Scientist: The target is a UPF0033 domain-containing protein from Acetobacter orientalis.

Target sequence: MMHDTPLLPDSTVPGIKVLDLIHEKCPMTFVRARLALDSLPSGGTLAVRLQGAEPLKNVKRSVLALGHLVLGEQPERDTIVILTVQKK

Starting nanobody, numbered sequentially along the chain: QLQLQESGPGLVKPSETLSLTCTVSGGSISSRYLLWGWIRQPPGKGLEWIGHISARGITTYEPSLENRVTISVDTSKNQFSLKLSSVTAADTAVYYCARFNVLTLRYHRGQGTLVTVSS

The predicted pose of the binder on its target:
């Protein structure tokens, strides 16, 4: 039996937050990412889908400046990248 | 393929500690983008997240359970565990161990094991 279940935006699993920002523009991309990180407990994980190099660069810079840990960047398709962040 | 197998006692007395182990085969616990955790389903209710642990040992717990729960990982045995202290009948549920992949946004759970809290 296959048990692989995608993590959806507004995840039903607390402590893993999934946020789809591919339709957002700066500065709203990092505003929403920051609000999502603020809602997590320490050690919680945020996965954000971002469209393009500029939002990725800006959100990554912002979360690192706040002291969070970037776990990875996963290209999805075209210019969409999933940025995964662990709250300090 | 990846297999997650829960093991531990199916019957636990009230006020005691529920203890479960998940044995992982067909994959390694040590990846930095994987989280290992526990979810449960009480009779007639939906799935409830309990918590997870990273390969680095960083834990995150459901706030209402935080003071009673411990999740730990033993990468040398490819296992992780759950301890839930001071159990009551409300902790009766099917318990699942799970692997969360935060890069692909997917998770995989085991078959589940029923734990009954009863005198």
């Amino acid at each position: 039996m296959m048990h692989d279940t995608p993590l959806l935006p507004d995840s039903t699993v607390p402590g893993i937050k999934v946020l789809d920002l591919i339709h957002e523009k700066c500065p709203m991309t990092f505003v929403r990412a920051r609000l999502a990180l603020d809602s997590l407990p320490s050690g919680g994980t945020l996965a954000v889908r971002l469209q393009g190099a500029e939002p990725l660069k800006n959100v990554k810079r912002s979360v690192l400046a706040l002291g969070h840990l970037v776990l990875g960047e996963q290209p999805e398709r075209d210019t969409i990248v999933i940025l995964t962040v662990q709250k300090k | 393929q990846l297999q997650l197998q829960e093991s531990g006692p199916g019957l636990v007395k009230p006020s005691e500690t529920l203890s479960l182990t998940c044995t992982v085969s067909g994959g390694s616990i040590s990846s930095r983008y994987l989280l290992w955790g526990w979810i449960r389903q009480p009779p007639g209710k939906g799935l409830e997240w309990i918590g997870h642990i990273s390969a680095r040992g960083i834990t995150t717990y459901e706030p209402s359970l935080e003071n009673r729960v411990t999740i730990s990982v033993d990468t040398s045995k490819n296992q992780f565990s759950l301890k839930l202290s001071s159990v009551t009948a409300a902790d009766t549920a099917v318990y699942y161990c799970a692997r969360f992949n935060v890069l692909t946004l997917r998770y995989h759970r085991g078959q589940g094991t029923l734990v009954t809290v009863s005198s």

Colleague: Every structure and binding outcome here comes from prediction, not measurement.

Scientist: The binder's Asn101, in CDR3, only grazes target Leu7. What does p.Asn101Arg do?

Colleague: Predicted affinity decreases relative to the starting design, which remains our reference. No reliable pose emerges, so I can only infer that a long, charged side chain is hard to accommodate here.

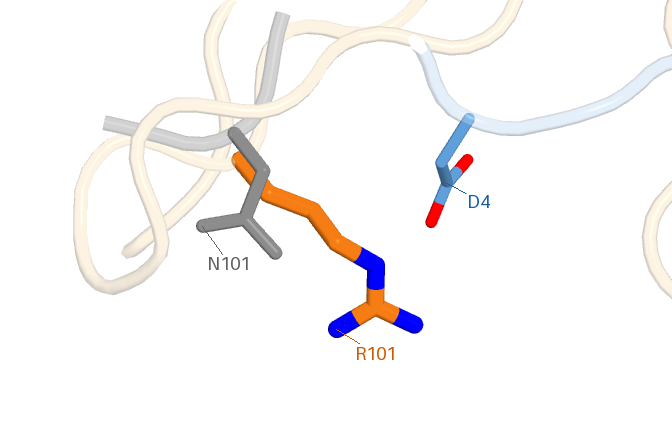
Close-up of p.Asn101Arg near target Asp4, with the old side chain gray, the new one orange and target residues blue. Dashes in these pictures mark polar contacts in a single prediction; the text goes by what most predictions agree on, which may be fewer bonds.

Scientist: What about p.Arg32Met, p.Arg106Pro and p.Tyr107Asn together? In CDR1, Arg32 rests on target Leu71. In CDR3, Arg106 meets target Asp4 and Pro6, while Tyr107 lies against target Thr5, their backbones hydrogen-bonded.

Colleague: That design is a poorer predicted binder, and its placement is uncertain. Proline may distort the stretch that follows the target's N-terminal loop, but no single substitution can be blamed.

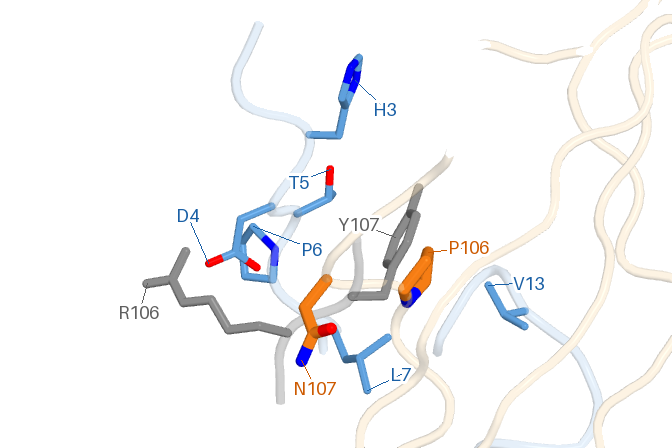
Substitutions p.Arg106Pro and p.Tyr107Asn, overlaid on the reference pose, near target Asp4, Thr5 and Pro6.

Scientist: And p.Ile58Ser with p.Leu105Val? Ile58 in CDR2 brushes target Gly43 and Gln86. Leu105 in CDR3 nestles among target Leu7, Val18, Ala47 and Ile82, with a backbone hydrogen bond to Leu7.

Colleague: The pair is predicted to be harmful. There is no dependable pose, but valine may be too short to fill that hydrophobic patch. The serine could also contribute.

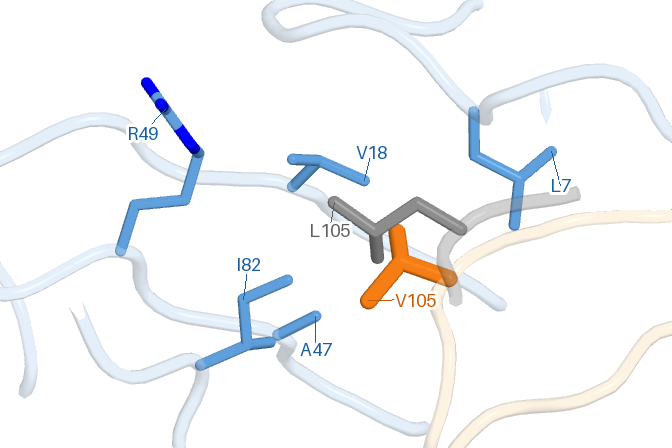
Substitution p.Leu105Val among target Leu7, Val18, Ala47 and Ile82.

Scientist: Another design combines p.Leu35Trp, p.Leu103His and p.Arg106Met. Leu35 in CDR1 touches target Ile16, Leu103 in CDR3 covers target Gly72, and Arg106 contacts target Asp4 and Pro6.

Colleague: Predicted affinity decreases, and the new contacts cannot be assigned. Replacing two leucines with rigid rings might spoil the fit, though losing the arginine could matter too.

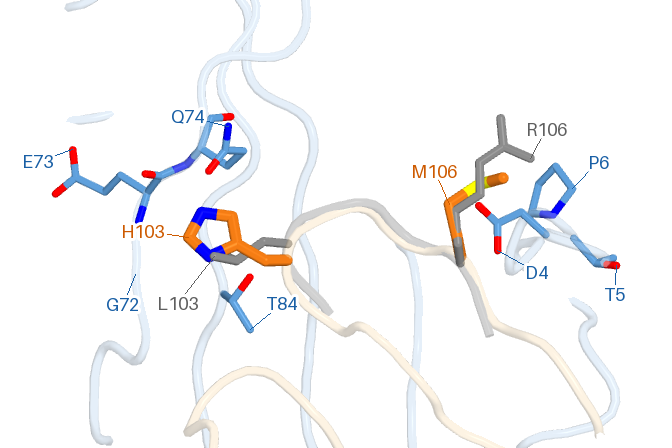
Substitutions p.Leu103His and p.Arg106Met with target Asp4, Pro6 and Gly72.

Scientist: Val102 in CDR3 sits against target Thr45 and Thr84, its backbone hydrogen-bonded to the latter. How does p.Val102Asn fare?

Colleague: It is a poorer predicted binder, without a clear pose. Threonines have methyl groups as well as hydroxyls, so this strand surface may suit compact, nonpolar valine better than an amide.

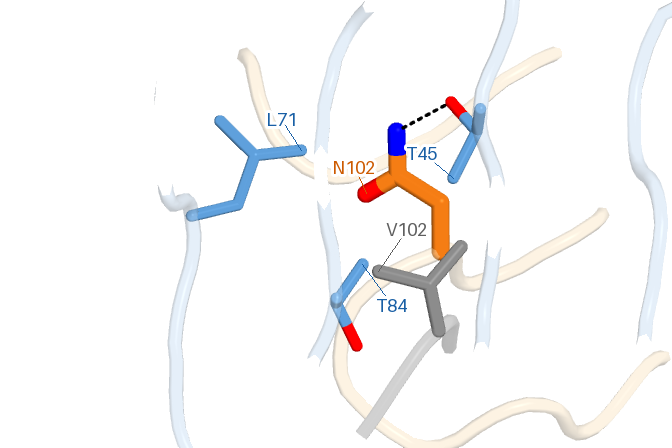
Substitution p.Val102Asn beside target Thr45, Leu71 and Thr84.

Scientist: What happens with p.Leu103Trp alone, where the binder's leucine lies over target Gly72?

Colleague: It is predicted to be harmful, leaving the complex poorly defined. Glycine exposes the strand's backbone to close packing, but the space may not accommodate a broad indole ring.

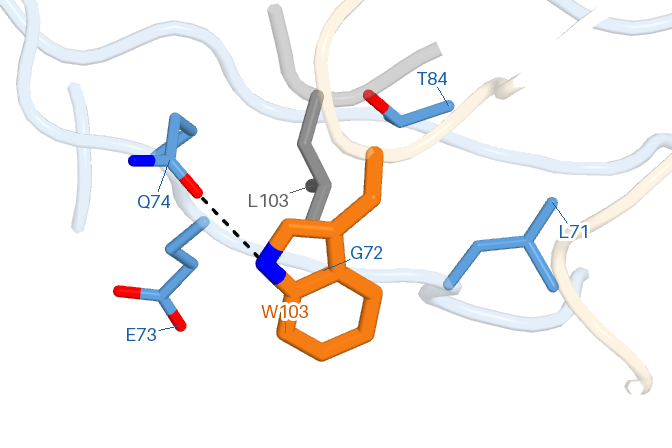
Substitution p.Leu103Trp near target Leu71, Gly72 and Gln74.

Scientist: And p.Tyr107Pro, at the binder residue that contacts target Thr5 and pairs with its backbone?

Colleague: Predicted affinity decreases, so the start is still the reference. No trustworthy pose results, but proline lacks an amide hydrogen and restricts the backbone, which plausibly disrupts that pairing.

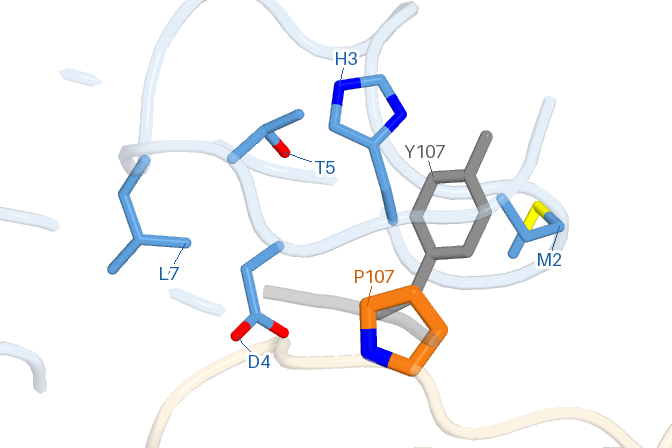
Substitution p.Tyr107Pro alongside target Asp4, Thr5 and Leu7.

Scientist: Thr60 in CDR2 just reaches target Gly15, Pro41 and Gly43. What follows from p.Thr60His?

Colleague: Predicted affinity increases greatly, and this design becomes the reference. His60 fits against target Pro14, Gly15, Pro41 and Gly43 and hydrogen-bonds to the backbone of Ser42. Its flat, polar ring seems to bridge a gap that threonine cannot. Elsewhere, binder His52 gains a hydrogen bond to the target's Pro14 backbone and binder His108 meets target Asp4, while binder Phe100 leaves target Val13.

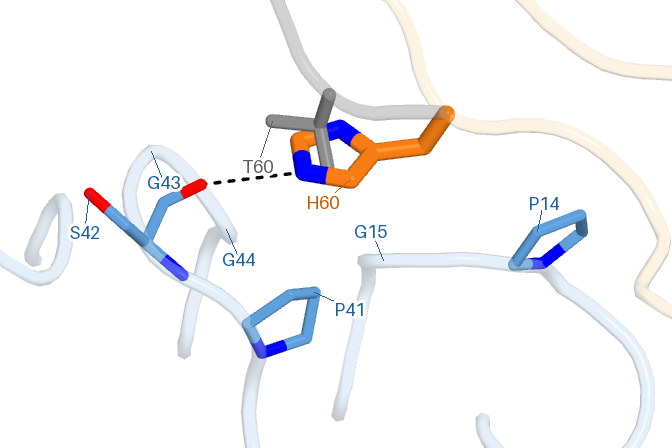
Substitution p.Thr60His among target Pro14, Gly15, Pro41, Ser42 and Gly43.

Scientist: From there, take p.Ile58Leu with p.Tyr107Pro. Ile58 skims target Gln86, and Tyr107 now contacts target Thr5 and Leu7, keeping its backbone bond.

Colleague: This is a far poorer predicted binder, with no settled pose. Proline is the likelier cause, given its earlier effect alone, although the leucine's share is unknown.

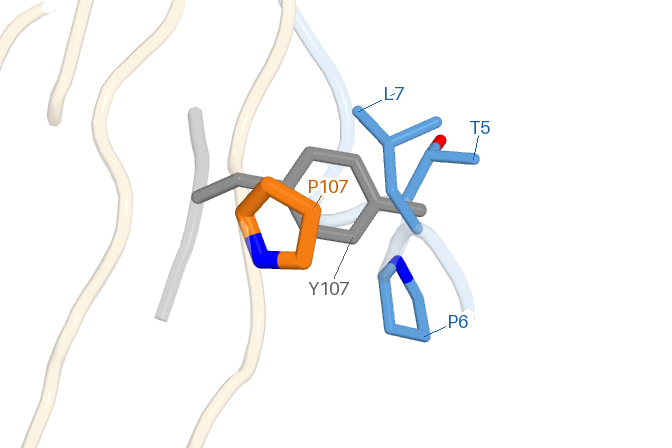
Substitution p.Tyr107Pro beside target Thr5, Pro6 and Leu7.

Scientist: What does p.Tyr107Thr do at that same contact with target Thr5 and Leu7?

Colleague: Predicted affinity decreases sharply. Threonine only brushes Thr5, the backbone pairing disappears and the pose shifts. Binder His60 loses target Pro14 and Pro41, and binder Arg106 loses a hydrogen bond to the target's Asp4 backbone. An amide hydrogen is apparently not enough: the tyrosine ring may hold this segment in register.

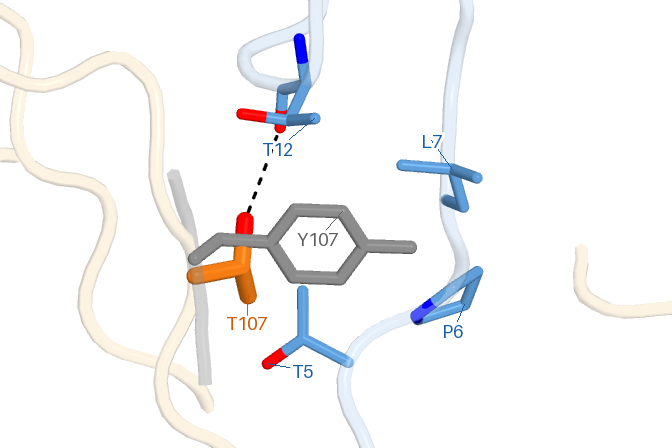
Substitution p.Tyr107Thr with target Thr5, Pro6, Leu7 and Thr12.

Scientist: Consider p.Leu35Met with p.Leu105Trp. Leu35 touches target Ile16, while Leu105 contacts target Val18, Ala47 and Ile82 and pairs with the Leu7 backbone.

Colleague: Together they are predicted to be very harmful, and no convincing arrangement appears. Tryptophan may overfill a patch that valine underfills, but neither substitution at 105 occurs alone.

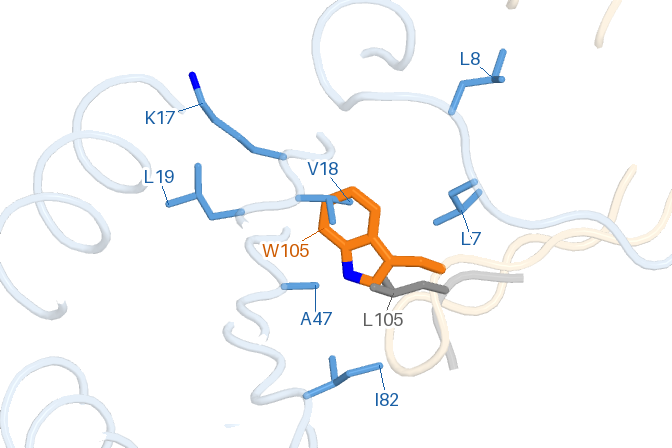
Substitution p.Leu105Trp, overlaid on the reference pose, near target Leu7, Val18, Ala47 and Ile82.

Scientist: How about p.Ile58Leu with p.His60Ser? Ile58 lightly touches target Gln86, and His60 spans the target's Pro14 and Pro41 loops.

Colleague: The result is a much poorer predicted binder. Its contacts are uncertain, but serine, like threonine, is probably too short to span those loops. The leucine again cannot be judged separately.

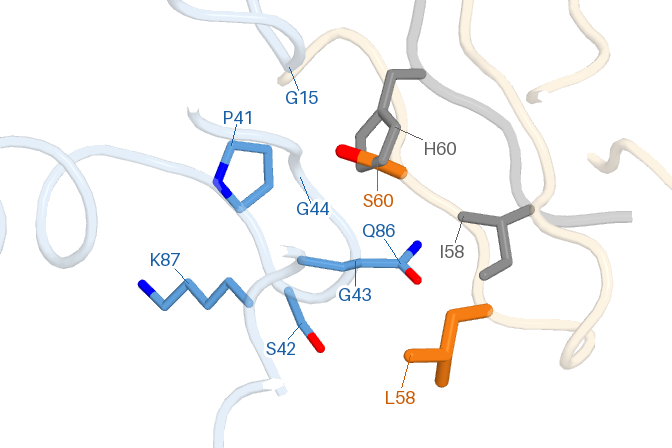
Substitutions p.His60Ser and p.Ile58Leu near target Gly15, Pro41, Ser42 and Gln86.

Scientist: In this reference, binder Arg32 makes only glancing contact with target Leu69 and Leu71. What of p.Arg32Trp?

Colleague: There is a large decrease in predicted affinity, and no reliable pose. Losing such faint contacts hardly explains it, though the bulky double ring may fit badly against this strand.

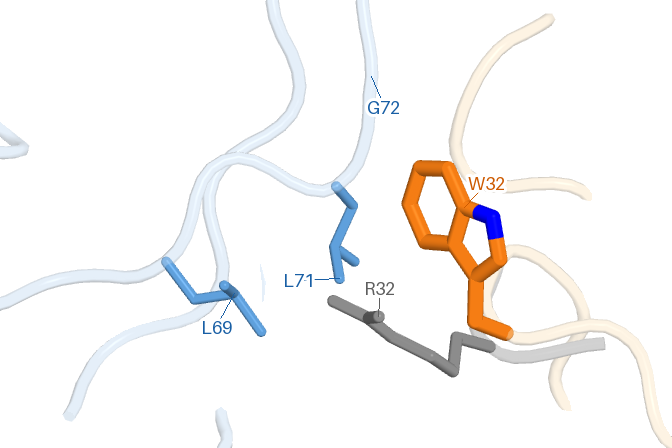
Substitution p.Arg32Trp, overlaid on the reference pose, beside target Leu69, Leu71 and Gly72.

Scientist: Suppose we combine p.Arg32Tyr, p.Leu35Tyr and p.Arg56Lys. Arg32 grazes those same leucines, Leu35 rests on target Ile16, and Arg56 in CDR2 has no consistent partner.

Colleague: That is a better predicted binder, and all three substitutions enter the reference. Tyr32 lies against target Leu71 and hydrogen-bonds to its backbone. Tyr35 keeps the Ile16 contact and adds a hydrogen bond to target Thr45, while Lys56 makes no lasting contact. The tyrosines plausibly help by combining a ring for packing with a hydroxyl, which tryptophan lacks, but their separate contributions are unknown.

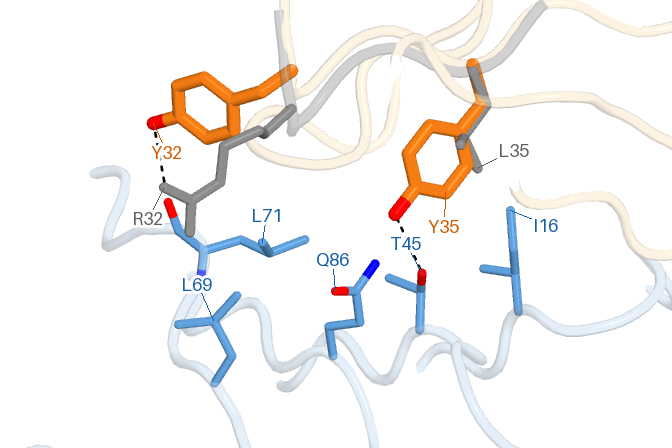
Substitutions p.Leu35Tyr and p.Arg32Tyr with target Ile16, Thr45 and Leu71.

Scientist: And p.Ser31Val with p.Phe100Ile? Neither Ser31 in CDR1 nor Phe100 in CDR3 now touches the target consistently.

Colleague: The pair is predicted to be helpful and joins the reference. Val31 has no steady partner, and Ile100 only skims target Leu7 and Ile16, so the contacts do not really explain the gain.

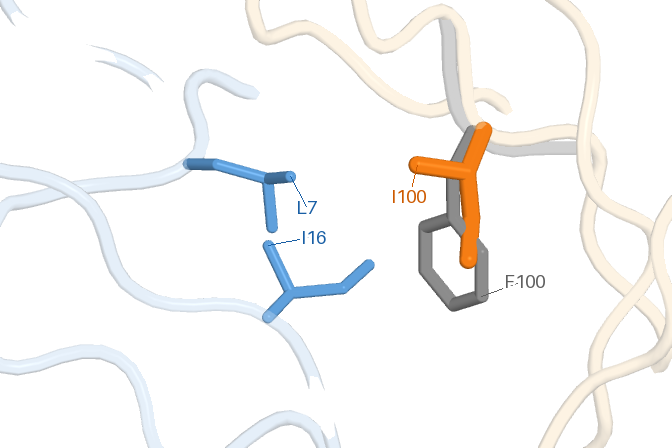
Substitution p.Phe100Ile near target Leu7 and Ile16.

Scientist: What about p.Ser54Asp, p.Lys56Ser and p.Asn101His? Lys56 now brushes target Leu69, while Ser54 in CDR2 and Asn101 lack stable target contacts.

Colleague: Predicted affinity is about the same, so the reference stands. Asp54 hydrogen-bonds to target Gln86, Ser56 and His101 make no steady contact, and binder Val102 loses its packing against target Thr45. The gains and losses may cancel.

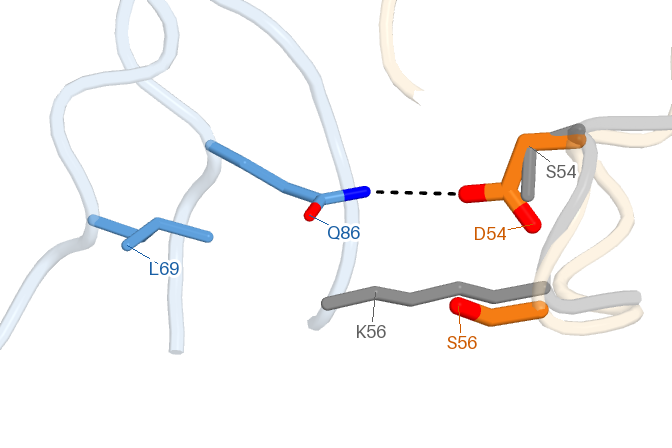
Substitutions p.Ser54Asp and p.Lys56Ser beside target Leu69 and Gln86.

Scientist: Binder Arg106 lies along target Asp4 and hydrogen-bonds to its backbone. How does p.Arg106Lys compare?

Colleague: It is predicted to be harmless but no real improvement, and is not kept. Lysine still lies along Asp4 without the hydrogen bond, and binder His108 loses its Asp4 contact. Another long, positive side chain seems sufficient beside this acidic residue.

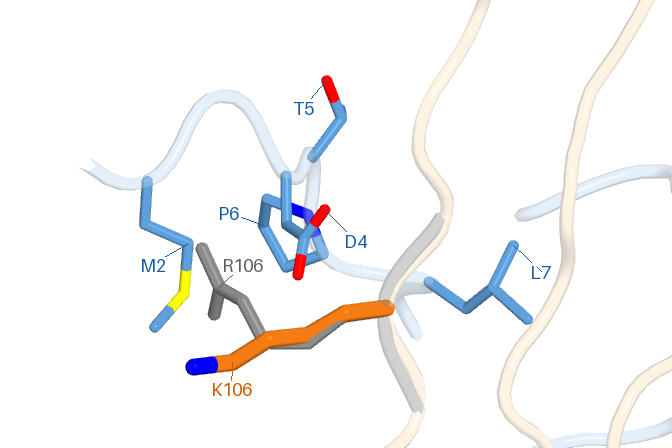
Substitution p.Arg106Lys alongside target Asp4, Thr5 and Pro6.

Scientist: Which design is best overall?

Colleague: The one carrying p.Ser31Val, p.Arg32Tyr, p.Leu35Tyr, p.Arg56Lys, p.Thr60His and p.Phe100Ile. It is a far better predicted binder than the start, with a confidently modelled interface.

Its sequence: QLQLQESGPGLVKPSETLSLTCTVSGGSISVYYLYWGWIRQPPGKGLEWIGHISAKGITHYEPSLENRVTISVDTSKNQFSLKLSSVTAADTAVYYCARINVLTLRYHRGQGTLVTVSS

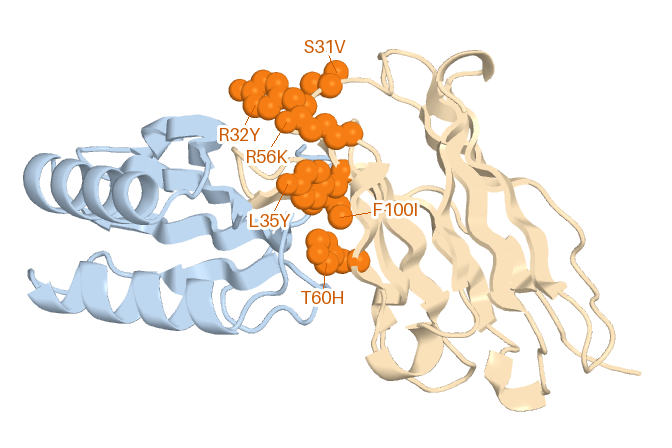
The whole final complex, with the target pale blue, the binder pale orange and side chains that differ from the start as orange spheres.

Scientist: So what does this target want from a binder?

Colleague: The predictions favor histidine at binder position 60, bridging the target's Pro14 and Pro41 loops, which is the only gain traced to a single substitution. They also favor a design with tyrosines at 32 and 35, which pack against the target's strands and hydrogen-bond to them.

In CDR3, they favor moderately sized aliphatic residues: Val102 against target Thr45 and Thr84, Leu103 over target Gly72, and probably Leu105 against target Val18, Ala47 and Ile82. Binder Leu105 and Tyr107 pair with the backbone of the target's N-terminal loop, apparently supported by the tyrosine ring, and either arginine or lysine serves at 106.

They disfavor proline or threonine at 107, tryptophan at 32 or 103, asparagine at 102, arginine at 101 and a short side chain at 60.